Minibinder variants against an SDR family oxidoreductase

A helix-borne leucine, set in a hydrophobic patch with charged residues around it, marked the site on the target, an SDR family NAD(P)-dependent oxidoreductase from Hyphomicrobiales. All structures and outcomes described here were computed, and none was measured in the laboratory.

Target sequence: MAGEQKDRVILVTGASRGIGRAALRALAEKGAYVVATARTLEALDGIEAEAKSLGGAATPVACEMSEAGDIDELAALIAHRFSRLDGLFGNAGILGRKQPVGDLPPEDFDAALAINLTANFRLLHRLDPLLRKSAAGRALFVTSGVAWKRHAGWAPYAVSKAALEALVGVYAHEIEGTTVRANLISPGPIRTELRTEAWPEEDPESVPRPEALGPSVLTMLSPGFDQNGVIFDFKSKRYTRCQPPG

Starting minibinder, 93 residues: GGLDEDRLLADPNYKKLDPETKQLAKQFLRALNAGDVDAVKRLRFQLQVRIMDGNQALRKVIRNIFAMVFEAAKNGDPLFRNPSKFGFHVERR

Co-folded model of the target and the binder:
């Protein structure tokens, strides 16, 4: 629906390409103001004009997800400029190095956790007060079926995404009495640079473009989406919750 | 450090800035040359607020300053060996 994100301030991480850029476009088309992050300002060239042409607005912020100080400054900028945050799309992530656990350099494991998990914790930690100031604060994080399939050689990605699901689940319980909702989306196979890195022999034309996720991201970031602590599996179009052990 | 202030002053986008914003941009470059991490972070915040208010010329000025920092790093300037301490990061290859 046109304008359904009107006057909403939405932070999109990893906004320069792939799912993040597709989400930025979809949000702007519905009237959102998107704070768009990537590691460099150059990667976000043209996003202000693009968002305006779609009926919304965007501003670029350079932010390295592995740098706590960058995340602190991003949160301070949003607080200073807007005094609230209506949406968070935690999309930034890396595949990490694919190696058996016994051969995996520890720094590659640490890097995946820093970006896929710790950065999102820091974002929630700093942005929770701003989300609570919104009439309908919505946090949405990108996870993967690999968190549950646990392919051999995929420890950095599988572990970090499984941990992210747990983090969001904990946060969802903490916000139950509030207007804030926090959820995850599992995109499945999508034509992105991360997918090409993971499966270099795959034909890129064999998987959907990132724009296919736009409607689902819009729905889960909308004021009307009232589910909390769920994972939307885009491939099956089903919502699930994390399974308890045993 | 070695960042050339004349290059900033000659930038057509810098020339379009209001006087207060010009002063902030000069102070930012000078803080970088001094290696004053705290001043760089404080001034970067002030400049980013103005960019968020819609100052497109300032955004281009700051991009040029980032480029100058990375150029200095590539040329071995000891002050900019780790530009990430000032919040400057390279694109992924």
């Amino acid at each position: 629906m046109a304008g359904e994100q009107k006057d909403r301030v939405i932070l999109v991480t990893g906004a320069s390409r792939g799912i993040g850029r597709a989400a930025l476009r979809a949000l702007a088309e519905k009237g959102a103001y998107v704070v768009a992050t990537a590691r460099t300002l150059e990667a976000l060239d043209g996003i202000e004009a693009e968002a305006k042409s779609l009926g919304g607005a965007a501003t670029p912020v350079a932010c390295e997800m592995s740098e706590a100080g960058d995340i602190d400054e991003l949160a301070a900028l949003i607080a200073h400029r807007f005094s609230r945050l209506d949406g968070l799309f935690g999309n930034a992530g890396i595949l990490g190095r694919k190696q058996p656990v016994g051969d995996l350099p520890p720094e590659d494991f640490d890097a995946a956790l820093a970006i896929n998990l710790t950065a999102n914790f820091r974002l929630l930690h700093r942005l929770d007060p701003l989300l609570r100031k919104s009439a309908a604060g919505r946090a949405l994080f990108v996870t993967s079926g690999v968190a549950w399939k646990r392919h051999a050689g995929w420890a950095p990605y599988a572990v970090s995404k499984a941990a992210l699901e747990a983090l969001v689940g904990v946060y969802a319980h903490e916000i139950e009495g509030t207007t804030v909702r926090a959820n995850l989306i599992s995109p499945g196979p999508i034509r992105t640079e991360l997918r090409t890195e993971a499966w270099p022999e795959e034909d890129p034309e064999s998987v959907p473009r990132p724009e296919a996720l736009g409607p689902s991201v819009l729905t889960m970031l909308s004021p009307g989406f009232d589910q909390n602590g769920v994972i939307f599996d885009f491939k099956s179009k089903r919502y699930t919750r994390c399974q308890p052990p045993g | 450090g070695g960042l050339d202030e004349d290059r900033l002053l000659a930038d057509p986008n810098y020339k379009k800035l209001d006087p207060e914003t010009k002063q902030l941009a000069k102070q930012f470059l000078r803080a970088l040359n001094a290696g004053d991490v705290d001043a760089v972070k404080r001034l970067r915040f002030q400049l980013q607020v103005r960019i968020m208010d819609g100052n497109q010329a300032l955004r281009k000025v700051i991009r040029n300053i980032f480029a100058m920092v990375f150029e200095a790093a590539k040329n071995g300037d000891p002050l900019f060996r780790n530009p990430s301490k000032f919040g400057f990061h390279v694109e992924r290859r």

The binder's fourth helix lay over that leucine, target Leu77. Its fifth helix met target Leu41 and nearby acidic residues, and its C-terminal loop ran past target Arg39. Each variant was made from and compared with the reference, meaning the best design so far, and only a predicted gain was carried forward.

Arg59→Tyr changed a fifth-helix arginine that formed salt bridges with target Asp45 and Glu48, hydrogen-bonded to the Leu41 and Leu44 backbone, and rested on Pro60. The predicted gain was large, and this variant became the reference. Tyrosine lay against target Leu41 and Pro60 while hydrogen-bonding to Asp45 and the Leu41 backbone. A ring with a polar tip probably suited this mixed surface better than a flexible charged chain.

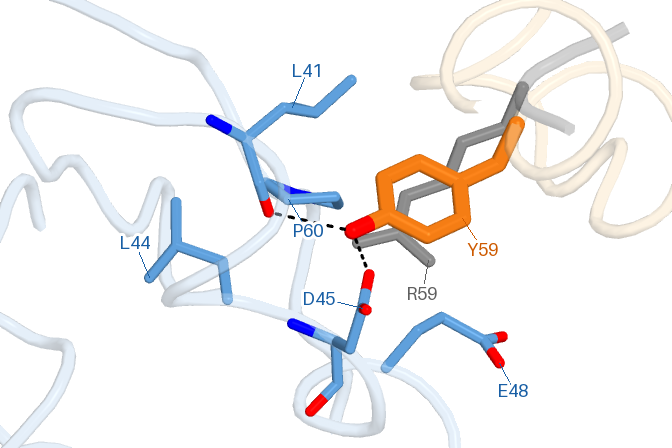
Arg59→Tyr, with the old side chain in gray, the new one in orange, and target Leu41, Asp45, Glu48 and Pro60 in blue. Only one of the repeated predictions is pictured each time, with dashes for its possible hydrogen bonds; some don't hold up in repeat predictions, and the text doesn't count them.

On the fourth helix, Val49→Leu lengthened a side chain that touched target His80. It brought a predicted gain and was kept. Leucine reached target Leu77 as well, likely covering more of the hydrophobic patch.

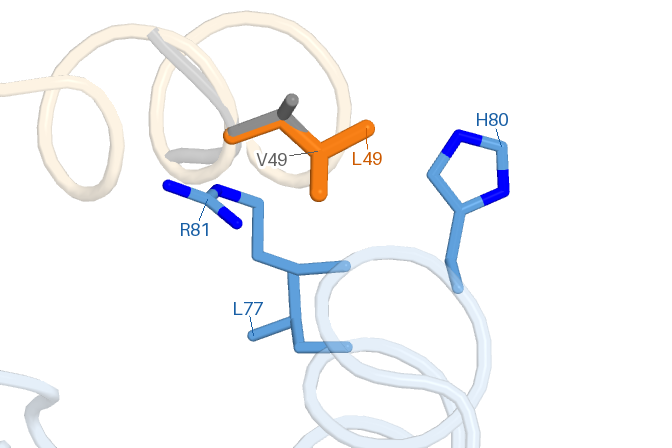
Val49→Leu beside target Leu77, His80 and Arg81.

His89→Asn replaced a loop residue that contacted target Arg39 and Glu64 and hydrogen-bonded to Asp70. A predicted loss followed. Asparagine engaged only target Arg39, adding a hydrogen bond to its backbone, and may have been too small to span the same surface.

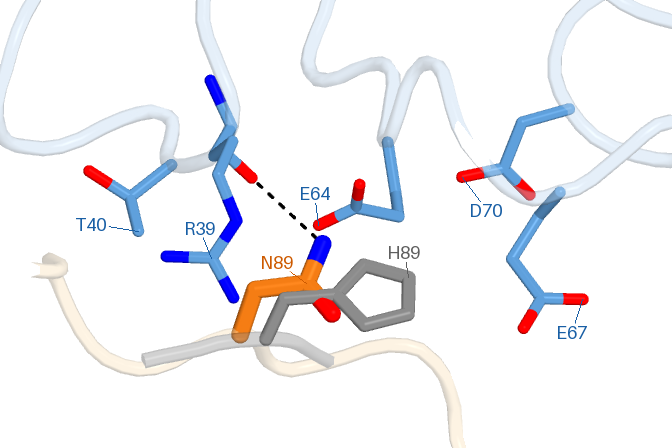
His89→Asn with target Arg39, Glu64 and Asp70.

Arg44→Val removed a fourth-helix charge paired with target Asp70 and Glu73. The result was a predicted loss. Valine found no lasting partner on the target, presumably because a short, neutral side chain could neither reach nor complement these acids.

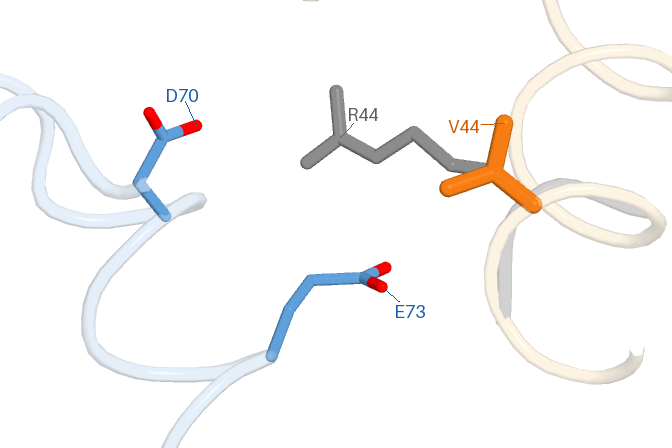
Arg44→Val opposite target Asp70 and Glu73.

In the loop, Glu91→Ala trimmed a residue that lay against target Thr40 and hydrogen-bonded to it. The prediction was essentially unchanged. Alanine only grazed target Arg39 and Thr40, suggesting that the glutamate's contacts had added little.

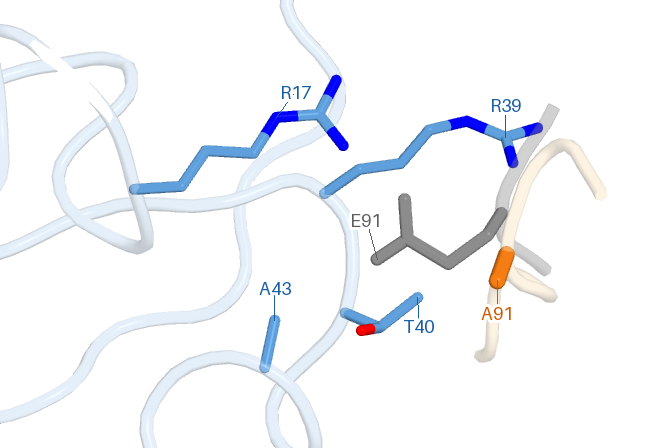
Glu91→Ala near target Arg17, Arg39 and Thr40.

Tyr59→Met exchanged the ring that contacted target Leu41, Asp45 and Pro60 for a flexible nonpolar chain. This gave a predicted loss. Methionine retained only the contact with target Pro60 and made neither hydrogen bond, so hydrophobicity alone seemed insufficient.

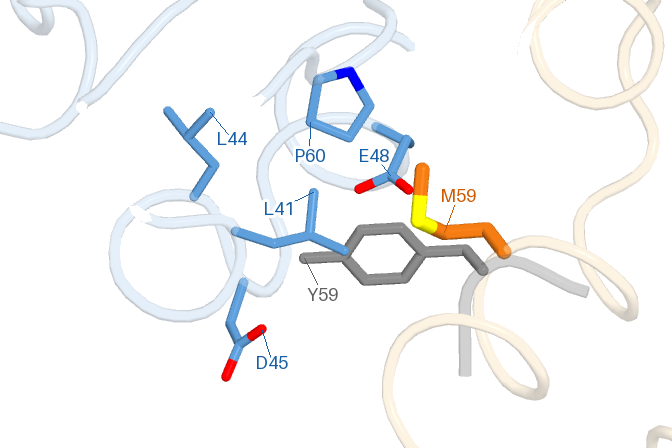
Tyr59→Met among target Leu41, Asp45 and Pro60.

Ile51→Lys put a charge at a fourth-helix position in faint contact with target Thr59 and Pro60. The variant suffered a large predicted loss. Lysine hydrogen-bonded to the target Pro60 backbone, while binder Gln48 lost its own bond there and its contact with target Val61. The lysine may have displaced a better partner while paying to shed water from its charge.

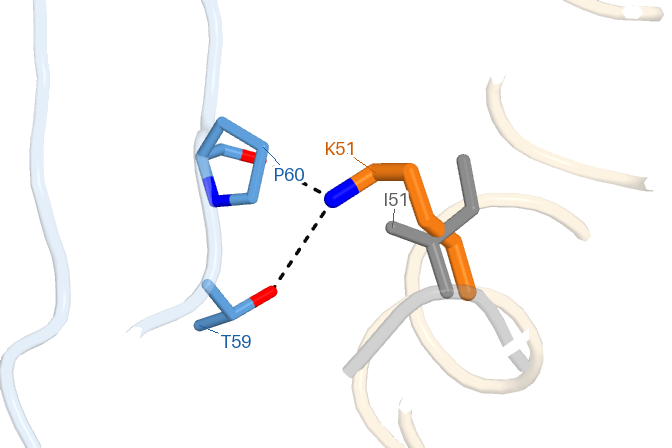
Ile51→Lys beside target Thr59 and Pro60.

Tyr59→Arg put the starting residue back in place of the ring lying on target Leu41, Asp45 and Pro60. A large predicted loss resulted. Arginine formed salt bridges with target Asp45 and Glu48 but gave up Leu41. Such ion pairs compete with water and apparently could not make up for the ring's fit.

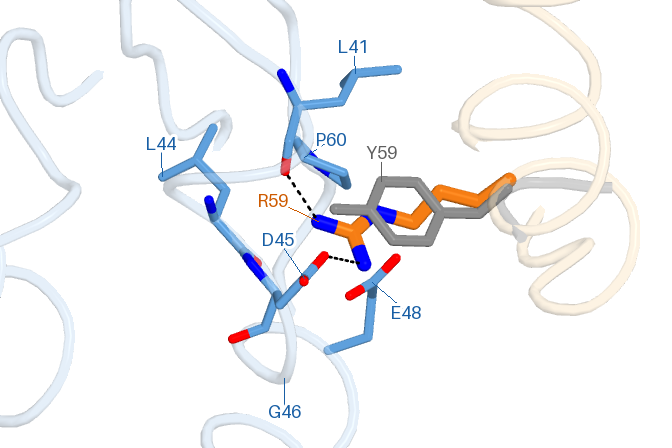
Tyr59→Arg with target Leu41, Asp45, Glu48 and Pro60.

Phe66→Glu swapped a fifth-helix ring resting on target Leu41 for an acid. With a predicted gain, this variant became the reference. Glutamate hardly reached target Leu41, and binder Arg44 lost its salt bridge to target Glu73, so the contacts did not explain the result.

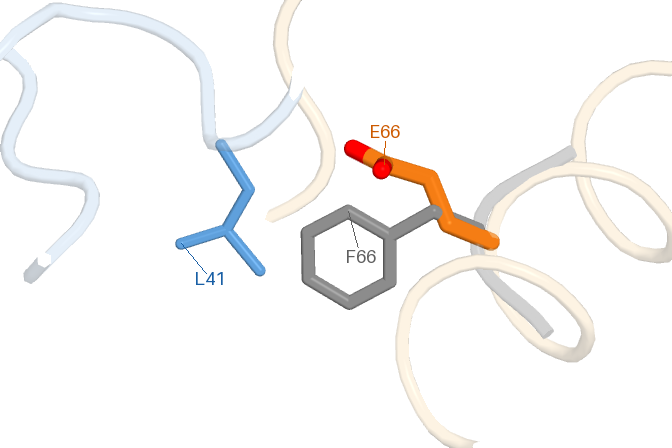
Phe66→Glu next to target Leu41.

Arg92→Lys altered a loop residue that paired with target Glu64 and lay against the like-charged Arg39. The variant came out about level with the reference. Lysine merely brushed target Arg39, so the loss of an attraction may have been offset by relief of a repulsion.

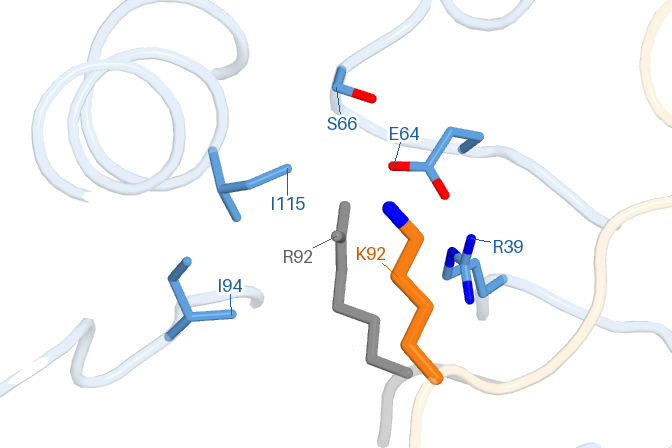
Arg92→Lys near target Arg39, Glu64 and Ser66.

Glu91→Ser shortened the loop glutamate, which in this reference formed a salt bridge with target Arg17 besides its contacts with Thr40. No appreciable change was predicted. Serine, like alanine, scarcely met target Arg39 and Thr40, again implying that this side chain was dispensable.

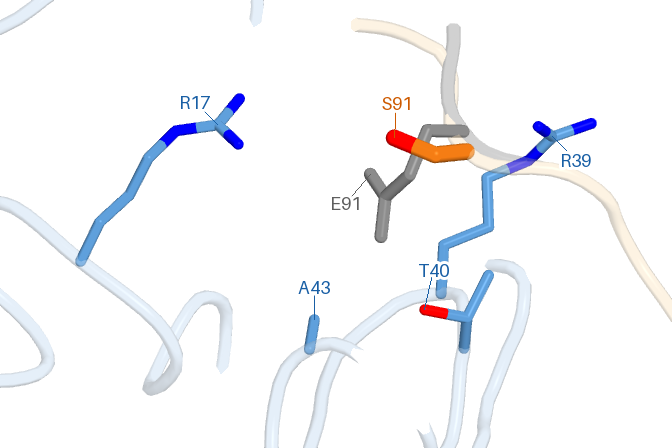
Glu91→Ser with target Arg17, Arg39 and Thr40.

Phe45→Val shrank a fourth-helix residue that covered target Ala76, Leu77 and His80. The replacement produced a predicted loss. Valine made only marginal contact with target Leu77 and probably left much of the patch uncovered.

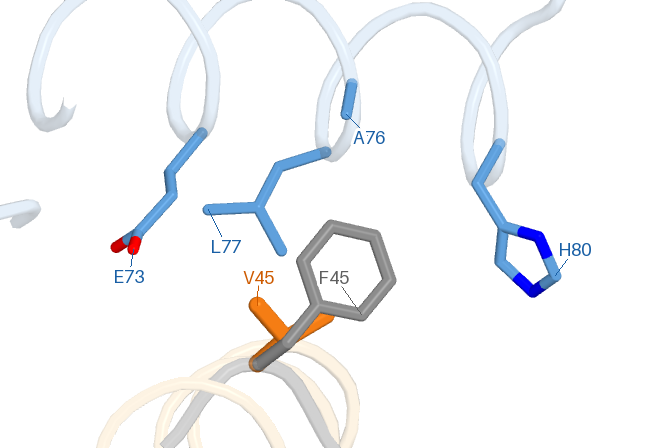
Phe45→Val facing target Ala76, Leu77 and His80.

Ile51→Leu changed the branching of the side chain that skimmed target Thr59 and Pro60. The predicted effect was neutral. Leucine stayed in light contact with target Thr59. Taken with the lysine variant, this suggested that the position tolerated a modest change of shape better than a long, charged chain.

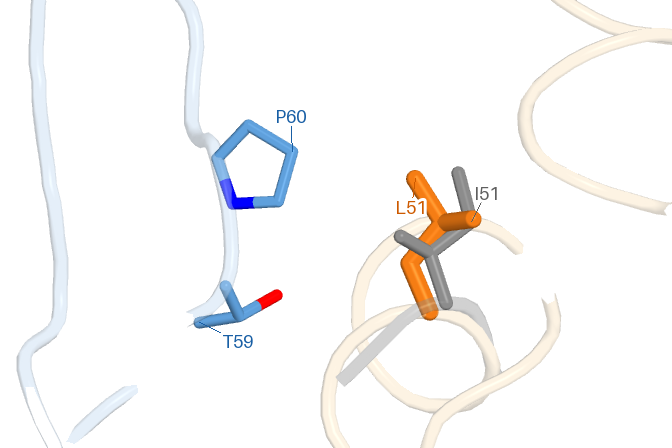
Ile51→Leu alongside target Thr59 and Pro60.

Gln48→Glu replaced a fourth-helix amide that hydrogen-bonded to the target Pro60 backbone and touched Val61 and Leu77. It registered a predicted loss, despite new contacts along the fifth helix. The glutamate kept only target Leu77. A likely cause was that a carboxylate cannot donate a hydrogen bond to a backbone carbonyl.

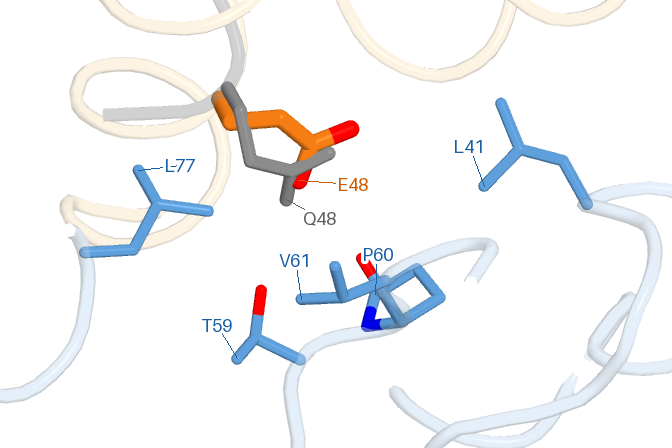
Gln48→Glu with target Pro60, Val61 and Leu77.

Lys41→His changed a fourth-helix residue only just within reach of target Glu73. Neither gain nor loss was predicted. Histidine's contact was equally faint, consistent with a peripheral position.

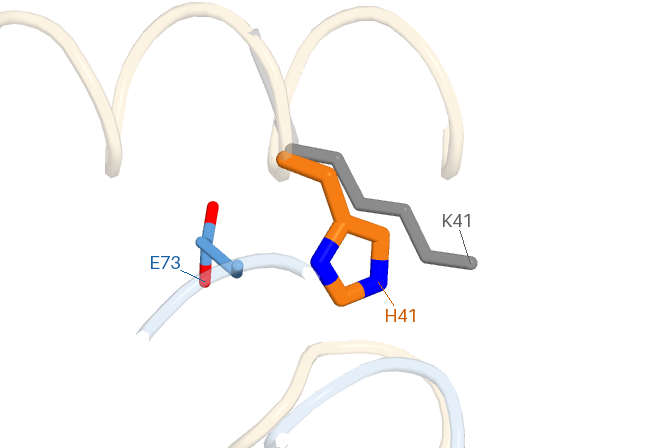
Lys41→His near target Glu73.

Met52→Tyr enlarged a fourth-helix residue nestled among target Thr59, Leu77, Arg81 and Phe82, with its backbone hydrogen-bonded to Tyr33. Here the predicted loss was large. Tyrosine kept all these contacts and added target Val61, which binder Gln48 lost. The contacts alone did not account for so large an effect, though a rigid ring may have crowded a recess that suited flexible methionine.

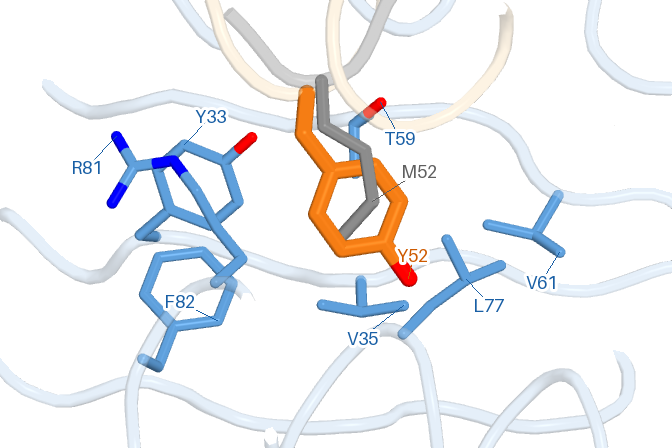
Met52→Tyr among target Tyr33, Thr59, Val61, Leu77, Arg81 and Phe82.

Tyr59→Lys placed an amine-tipped chain where the ring met target Leu41, Asp45 and Pro60. The outcome was a predicted loss. Lysine made only a salt bridge with target Glu48. As with arginine, charge pairing appeared to be a poor substitute for the tyrosine's packing and hydrogen bonds.

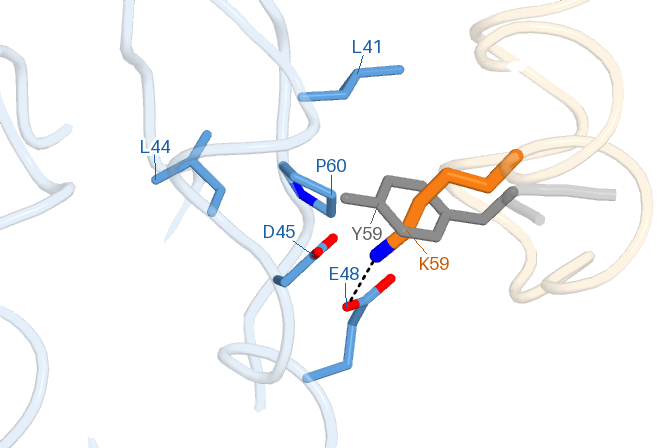
Tyr59→Lys beside target Leu41, Asp45, Glu48 and Pro60.

Gln48→Leu substituted a nonpolar side chain for the amide that contacted target Pro60, Val61 and Leu77. This led to a predicted loss. Leucine touched only target Leu77. Because an acid and a hydrocarbon both fell short, the missing hydrogen bond to the target Pro60 backbone was a plausible common cause.

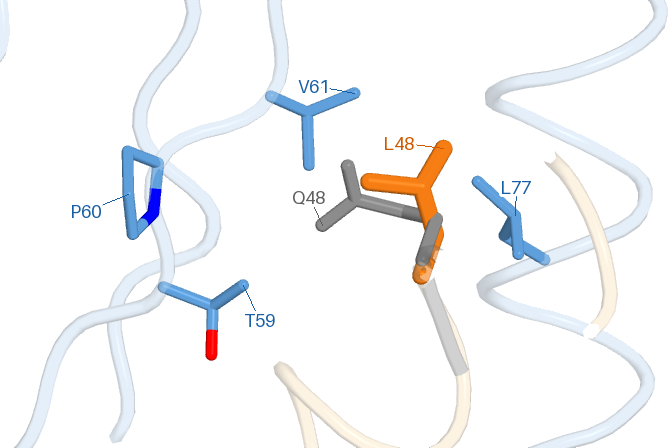
Gln48→Leu near target Pro60, Val61 and Leu77.

The best design in the series carried Val49→Leu + Arg59→Tyr + Phe66→Glu. It showed a large predicted gain over the start, and its interface was modelled with confidence.

Final sequence: GGLDEDRLLADPNYKKLDPETKQLAKQFLRALNAGDVDAVKRLRFQLQLRIMDGNQALYKVIRNIEAMVFEAAKNGDPLFRNPSKFGFHVERR

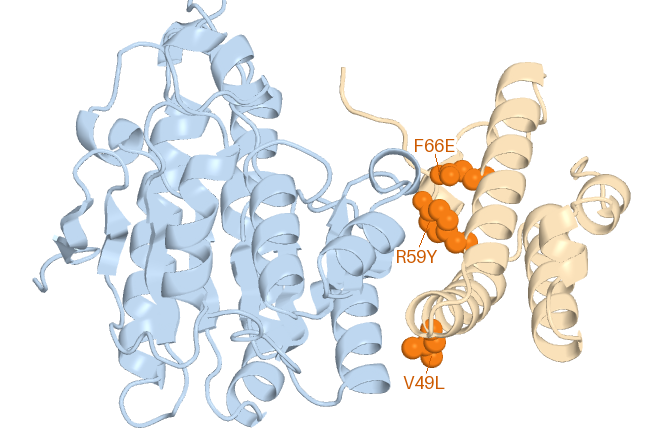
The final complex, with the target in pale blue, the binder in pale orange, and the side chains of Val49→Leu + Arg59→Tyr + Phe66→Glu as orange spheres.

Overall, the predictions favored a binder that covered the patch around target Leu77 with well-sized hydrophobic side chains: phenylalanine over valine at binder position 45, leucine over valine at 49, and methionine over tyrosine at 52. They also favored a hydrogen-bond donor, glutamine, at binder position 48 for the target Pro60 backbone. At binder position 59 they preferred tyrosine, which combined packing and hydrogen bonding around target Leu41 and Asp45, to arginine, lysine or methionine.

Toward the edges, binder Arg44 and His89 fared better than valine and asparagine respectively, although Arg44 was not among the final design's main contacts. Glutamate was preferred to phenylalanine at binder position 66 for no evident interface reason, and positions 41, 91 and 92 tolerated the replacements tried. The predictions argued most strongly against lysine at binder position 51, tyrosine at 52 and arginine at 59, even though each made contacts of its own with the target.